Designing a minibinder against a lytic transglycosylase domain

The binder covers a mostly helical surface of the target, rich in non-polar side chains, with acidic and polar residues alongside. The target is a lytic transglycosylase domain-containing protein from Acetobacteraceae, and the binder is a 64-residue design with three helices.

Target sequence: MCAQPLAIKDFGQLALKCGPNVAPITLASIAQTESGFDPFLVHDNNTKKAFNLETDAEAAELASRLISIGHSVDLGLMQINSHNLPALGLRVQDAFDPCVSIGAASIILSDTYVGVSSRRLTPC

Starting binder: NSPEDKMIEIAKSFEEMTEETLKKIKKQLKKAIKILKKKKNYRWEKAIKKALKELEEYMKKQEQ

Folding the sequences together gives this model.
Amino acid sequence: MCAQPLAIKDFGQLALKCGPNVAPITLASIAQTESGFDPFLVHDNNTKKAFNLETDAEAAELASRLISIGHSVDLGLMQINSHNLPALGLRVQDAFDPCVSIGAASIILSDTYVGVSSRRLTPC
Amino acid sequence: NSPEDKMIEIAKSFEEMTEETLKKIKKQLKKAIKILKKKKNYRWEKAIKKALKELEEYMKKQEQ
Repeated sequence: MCAQPLAIKDFGQLALKCGPNVAPITLASIAQTESGFDPFLVHDNNTKKAFNLETDAEAAELASRLISIGHSVDLGLMQINSHNLPALGLRVQDAFDPCVSIGAASIILSDTYVGVSSRRLTPC
Repeated sequence: NSPEDKMIEIAKSFEEMTEETLKKIKKQLKKAIKILKKKKNYRWEKAIKKALKELEEYMKKQEQ
């Protein structure tokens, strides 16, 4: 259970591994401000409510519910918006894997939209 | 301390804060802002602008 925020060193290692096309400090600046390095944050843009869940499963369940009723939702460590998921080739649950979240942010920031399978998820 | 000081602490954990590294980071943040404006990602743009402001304030202190 990865309920605690990521340590900065661990984030840096993931950034180099999972988002190599974007400088780690750029990715960290977003994560610090958006989630405080919390990989299980769900933010509902329609209600302006934020939810800090304890597990990826809880976060994915809540996020899926909110998306199903038409809400725009920001997901996980990098706060990837739910509308970006199809273009990135990602499922809702994928957005709560820290490596996947960083990779998604890297793609968005590098102006590259190539759908990538999420089956290479790794734990934090 | 304020949230504005956190960016420099994070940067120090990644790299030595030489003048050349600070200029490199500044260019990287400005590039990110330009991309995020084009994509209309205002939340991430705001986050990067905050980090850039902190960096610029730090660089000013180093020149004194």

All structures and outcomes here are computed, and none has been measured. Each step makes one or more swaps in the template, the best binder so far, and compares the variant with it.

Step 1. Binder A32, in helix 2, grazes target T26 and L109. Binder R43, in helix 3, forms salt bridges with target E34 and D74 and a hydrogen bond to H43. What do A32->Q and R43->K together do to binding?

Prediction: Reduced binding. Q32 rests against both target neighbours, and K43 keeps the salt bridges but loses the hydrogen bond. Binder I35 also leaves target L109. Either swap could be responsible.

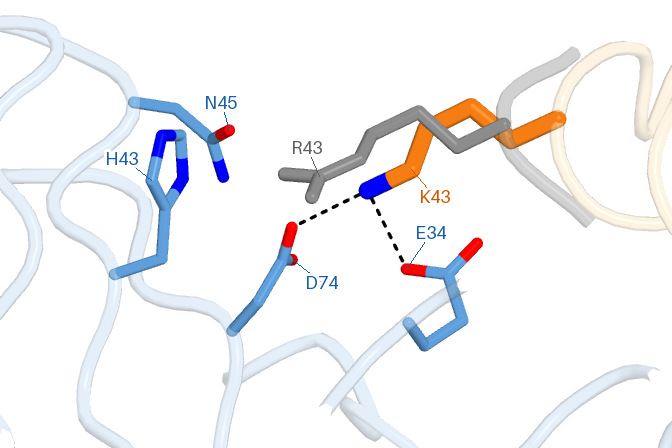
R43->K near target E34, H43 and D74, with the old side chain gray, the new one orange and target residues blue. These views use one predicted model apiece and draw its polar contacts as dashes; only those that persist from model to model count as bonds in the text.

Step 2. Binder S13, in helix 1, only brushes target I8. With S13->L, does the binder become less sticky?

Prediction: Yes, less sticky. Leucine reaches target K9, but binder F14 loses target I8, I25 and A28 while picking up L16. The added bulk may nudge its aromatic neighbour out of place.

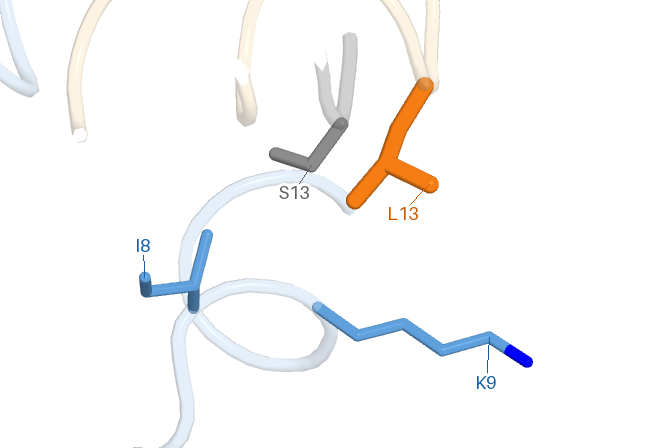
S13->L beside target I8 and K9.

Step 3. Binder F14, in helix 1, nestles among target I8, G12, P24, I25 and A28. Does F14->W make the binder bind better?

Prediction: No, it binds far worse. No reliable placement emerges, so the new contacts are unknown. Tryptophan's double ring may be too large for this site.

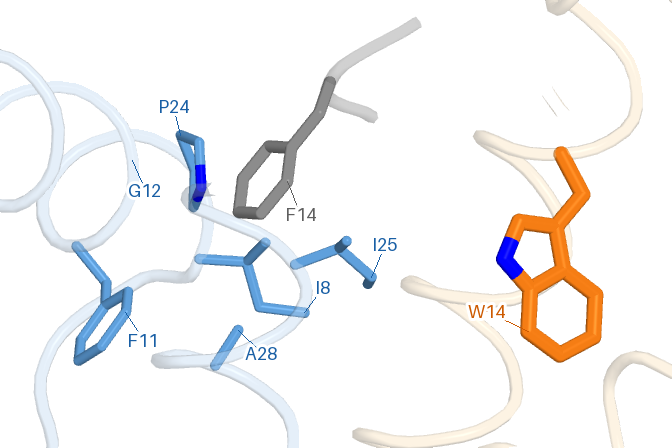
F14->W laid onto the template's pose, among target I8, G12, P24, I25 and A28.

Step 4. Binder I10, a turn earlier in helix 1, lies against target I8, I25, Q32 and F37. What is the consequence of I10->W?

Prediction: Greatly reduced binding. The modelled complex becomes uncertain. Isoleucine already has close neighbours, which probably leave too little room for tryptophan.

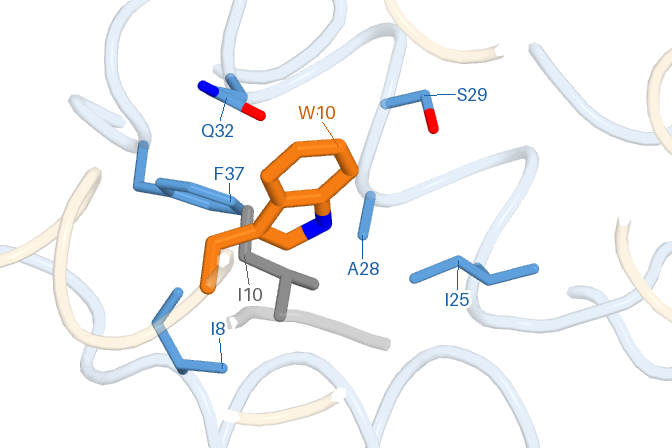
I10->W with target I8, I25, Q32 and F37.

Step 5. Binder A32 makes only glancing contact with target T26 and L109. Does A32->F leave the binder less sticky?

Prediction: Yes, it is less sticky. The ring settles against target V22, T26 and L109, but binder F14 loses target I25 and A28. Filling this space seems to disturb the fit elsewhere.

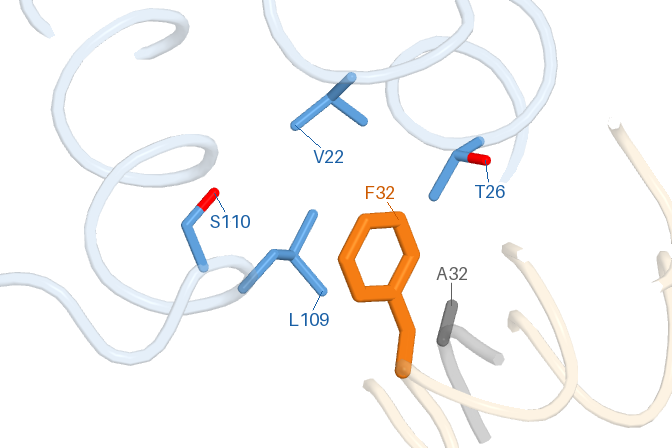
A32->F beside target V22, T26 and L109.

Step 6. At that same lightly touching alanine, does A32->D improve binding?

Prediction: No, it binds worse. Aspartate hydrogen-bonds to target T26, while binder F14 loses target I8 and binder I35 loses target L109. As with phenylalanine, a local gain comes with losses farther away, suggesting that a small residue lets the helices sit better.

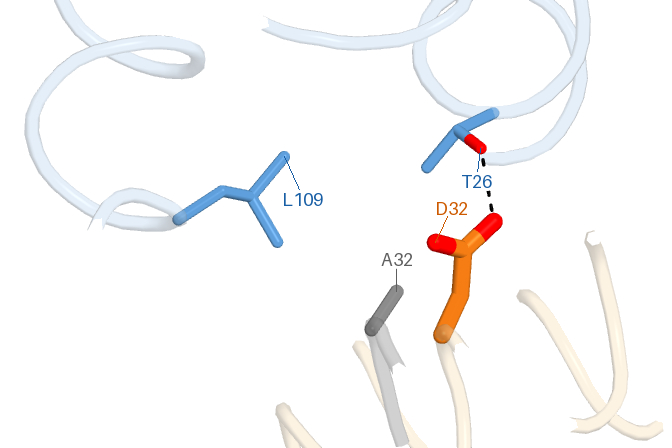
A32->D beside target T26 and L109.

Step 7. Binder A51, in helix 3, just reaches target S29. How does A51->I affect binding?

Prediction: Sharply reduced binding, with no dependable bound arrangement. A light contact need not mean spare room: branched isoleucine could crowd the target or the binder's own helices.

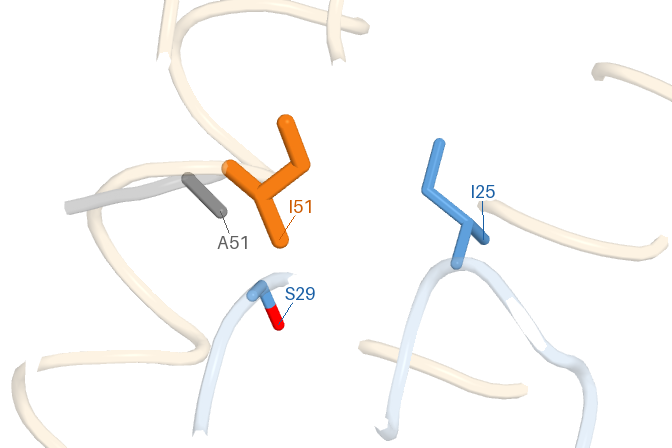
A51->I near target I25 and S29.

Step 8. Binder F14 sits in the non-polar patch around target I8, P24 and I25. With F14->Y, does the binder lose stickiness?

Prediction: Yes, it is far less sticky, and its position on the target is unresolved. Tyrosine adds only a hydroxyl, which may lack both space and a hydrogen-bond partner here.

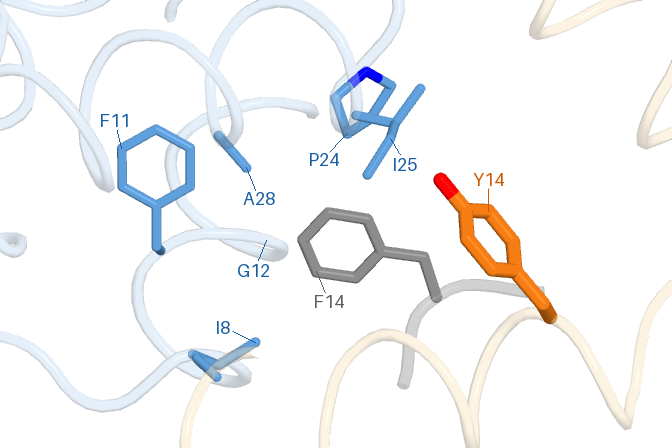
F14->Y laid onto the template's pose, among target I8, G12, P24, I25 and A28.

Step 9. Binder K39, in helix 2, leans on target I108 and Y113, while binder K50, in helix 3, has no lasting target contact. Do K39->E and K50->D make binding stronger?

Prediction: No, it binds worse. E39 merely skims target I108, S110 and Y113, and D50 stays out of contact. Looser packing or the double charge reversal could explain the decline.

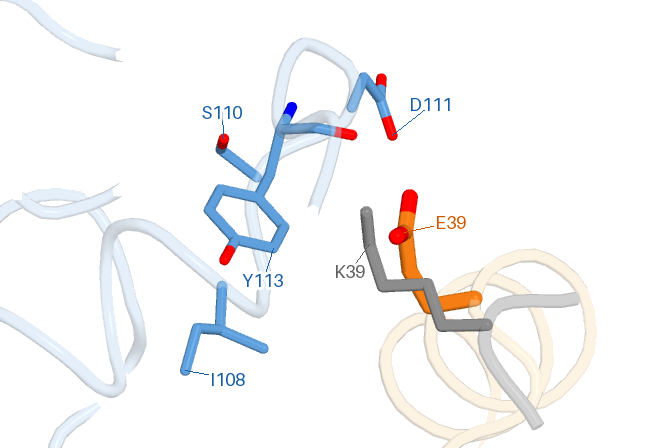
K39->E near target I108, S110, D111 and Y113.

Step 10. The ring of binder F14 spans target I8, G12, P24, I25 and A28. What does F14->A mean for binding?

Prediction: Reduced binding. Alanine touches target G12, L16 and P24, and binder W44 loses its hydrogen bond to the backbone of target M78. The drop is milder than with tryptophan or tyrosine, so underfilling this site appears less costly than overfilling it.

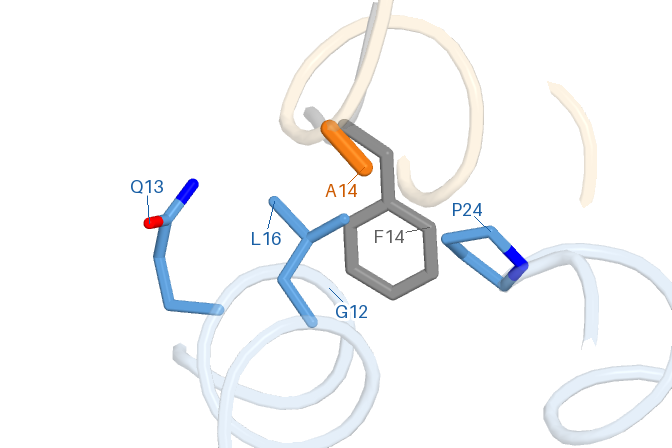
F14->A with target G12, L16 and P24, the template laid onto the new pose.

Step 11. Binder K39 contacts target I108 and Y113, and binder I48, in helix 3, rests on target T26 and I30. With K39->Q and I48->L, does the binder become less sticky?

Prediction: No, it becomes stickier. Q39 hydrogen-bonds to the backbone of target I108, L48 keeps isoleucine's partners, and binder I35 gains target D111, although binder R43 loses its bond to target H43. Glutamine's amide suits an exposed backbone, and leucine generally favors helices, but neither swap is tested alone. Both enter the template.

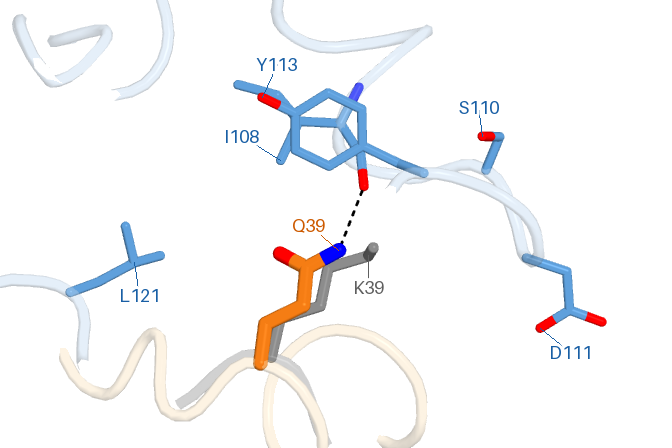
K39->Q near target I108, S110, D111 and Y113.

Step 12. Binder K6, early in helix 1, lies along target Q32. Does K6->N help binding?

Prediction: No, it binds much worse. The shorter asparagine hardly reaches target Q32, and binder W44 loses packing against target M78. These changes seem small for such a drop; asparagine's poor fit to helices may contribute.

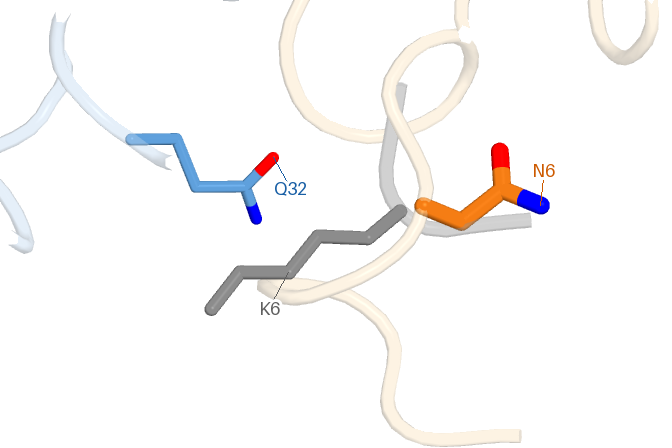
K6->N beside target Q32.

Step 13. Binder L36, in helix 2, touches target L109, and binder K40, in the following loop, makes no consistent target contact. What follows from L36->F with K40->E?

Prediction: Greatly reduced binding, with no trustworthy model of the complex. The ring may crowd target L109, though the charge reversal could also matter.

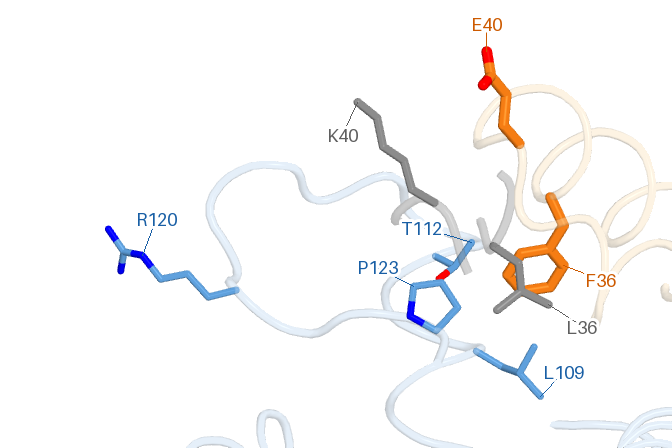
L36->F and K40->E with target L109, T112, R120 and P123.

Step 14. Binder F14 occupies the patch around target P24 and I25, whereas binder Y42, in helix 3, has no regular target partner. Do F14->K and Y42->A make the binder less sticky?

Prediction: Yes, far less sticky. Neither new residue holds on to the target. A charged lysine probably suits the non-polar patch poorly, but the alanine's share is unknown.

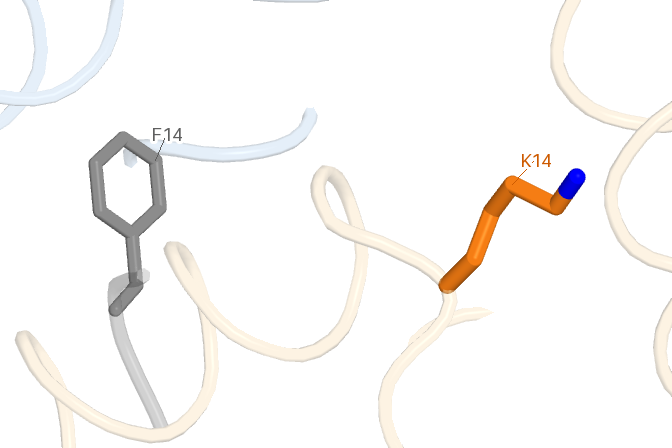
F14->K with the template laid onto the new pose and no target residue near enough to draw.

Step 15. Binder I35, in helix 2, meets target L109, S110 and D111. Does I35->Y strengthen binding?

Prediction: No, it binds far worse. Tyrosine hydrogen-bonds to the backbone of target L109, but binder Q39 loses its bond to target I108 and binder W44 loses packing against target M78. The larger ring may unseat these neighbours.

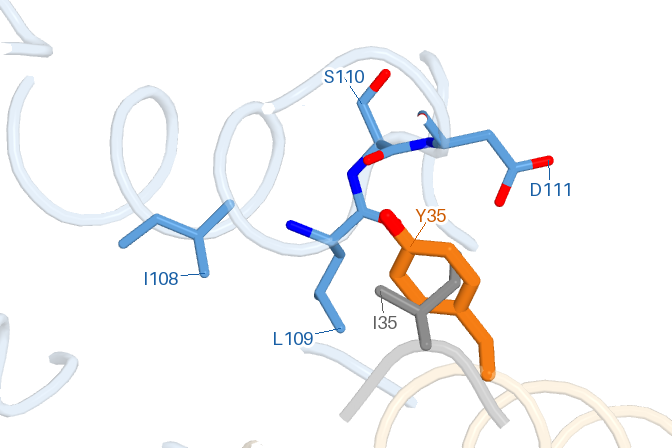
I35->Y beside target I108, L109, S110 and D111.

Step 16. Binder F14 fills its non-polar site, and binder R43 pairs with target E34 and D74. How does binding respond to F14->P with R43->H?

Prediction: Greatly reduced binding. The binder shifts, P14 loses touch with the target, and binder H43 only grazes target E34. Proline tends to break helices, and histidine is shorter than arginine and mostly uncharged, so both may contribute.

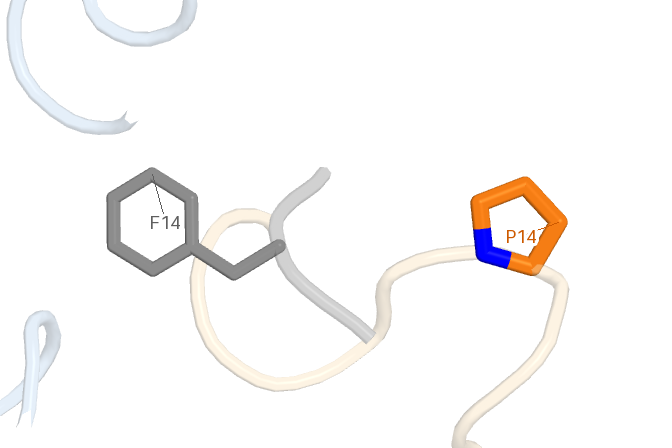
F14->P with the template laid onto the new pose and no target residue near enough to draw.

Step 17. Binder Y42, in helix 3, has no persistent contact with the target. With Y42->L, does the binder become less sticky?

Prediction: No, it becomes stickier. Leucine has no persistent target contact either, so the contacts do not explain the gain. It may steady the helix carrying binder R43 and W44. This swap joins the template.

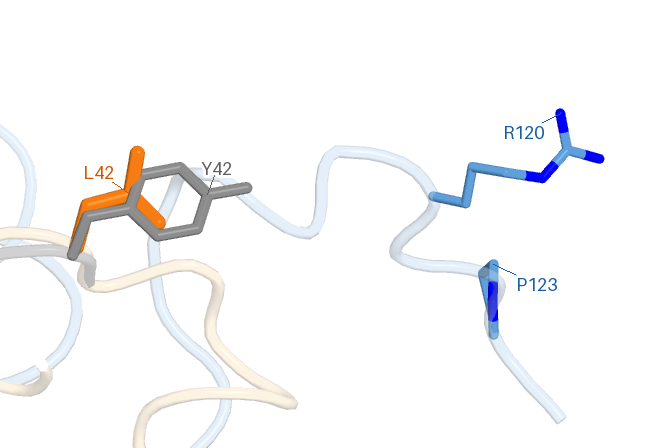
Y42->L with target R120 and P123.

Step 18. Binder A32 lightly touches target T26 and L109, while binder K40 stays clear in its loop. Do A32->Q and K40->G make the binder bind better?

Prediction: No, it binds worse. Q32 rests on target L109 and G40 remains out of contact, while binder I10 loses target I25, Q32 and F37. This fits the other enlargements of binder A32, though glycine could also loosen the loop.

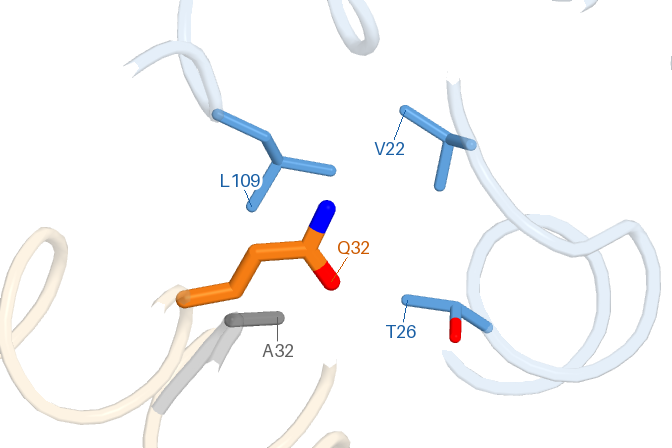
A32->Q near target V22, T26 and L109.

The best design overall comes from step 17 and carries K39->Q, Y42->L and I48->L. It is predicted to bind far better than the starting binder, and its interface is modelled with confidence.

Final binder: NSPEDKMIEIAKSFEEMTEETLKKIKKQLKKAIKILKKQKNLRWEKALKKALKELEEYMKKQEQ

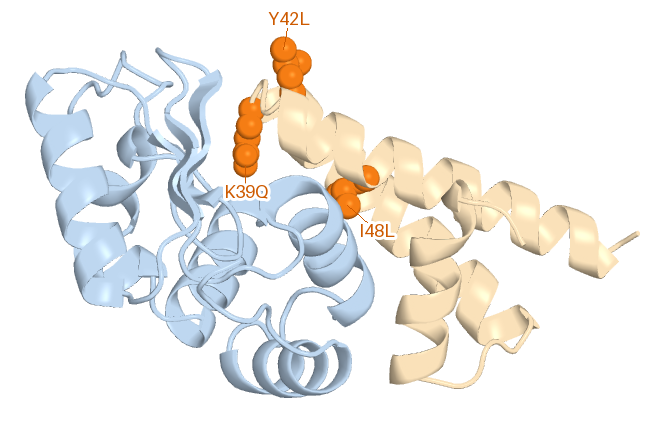
The final complex, with the target pale blue, the binder pale orange and side chains that differ from the start shown as orange spheres.

For this target, the predictions favor closely fitted non-polar side chains. Binder I10 and F14 cover the patch around target I8 and I25, with phenylalanine the best residue tried at 14. Binder I35 and L36 meet target L109, and L48 covers target T26 and I30. Binder W44, never swapped, lies among target I30, M78, I80, A105, I108 and L109 and hydrogen-bonds to the M78 backbone.

Around these, the favored design has a long, positive arginine at binder 43 for target E34 and D74, and a neutral glutamine at 39 for the backbone of target I108. It keeps lysine at 6, serine at 13 and alanine at 32 and 51, and uses leucine at 42.

The predictions argue against larger side chains at binder positions 10, 13, 14, 32, 35 and 51 and, less clearly because the swaps came paired, against charge or proline at 14, a ring at 36 and an acid at 39. A new contact is favored only when the rest of the interface stays well seated.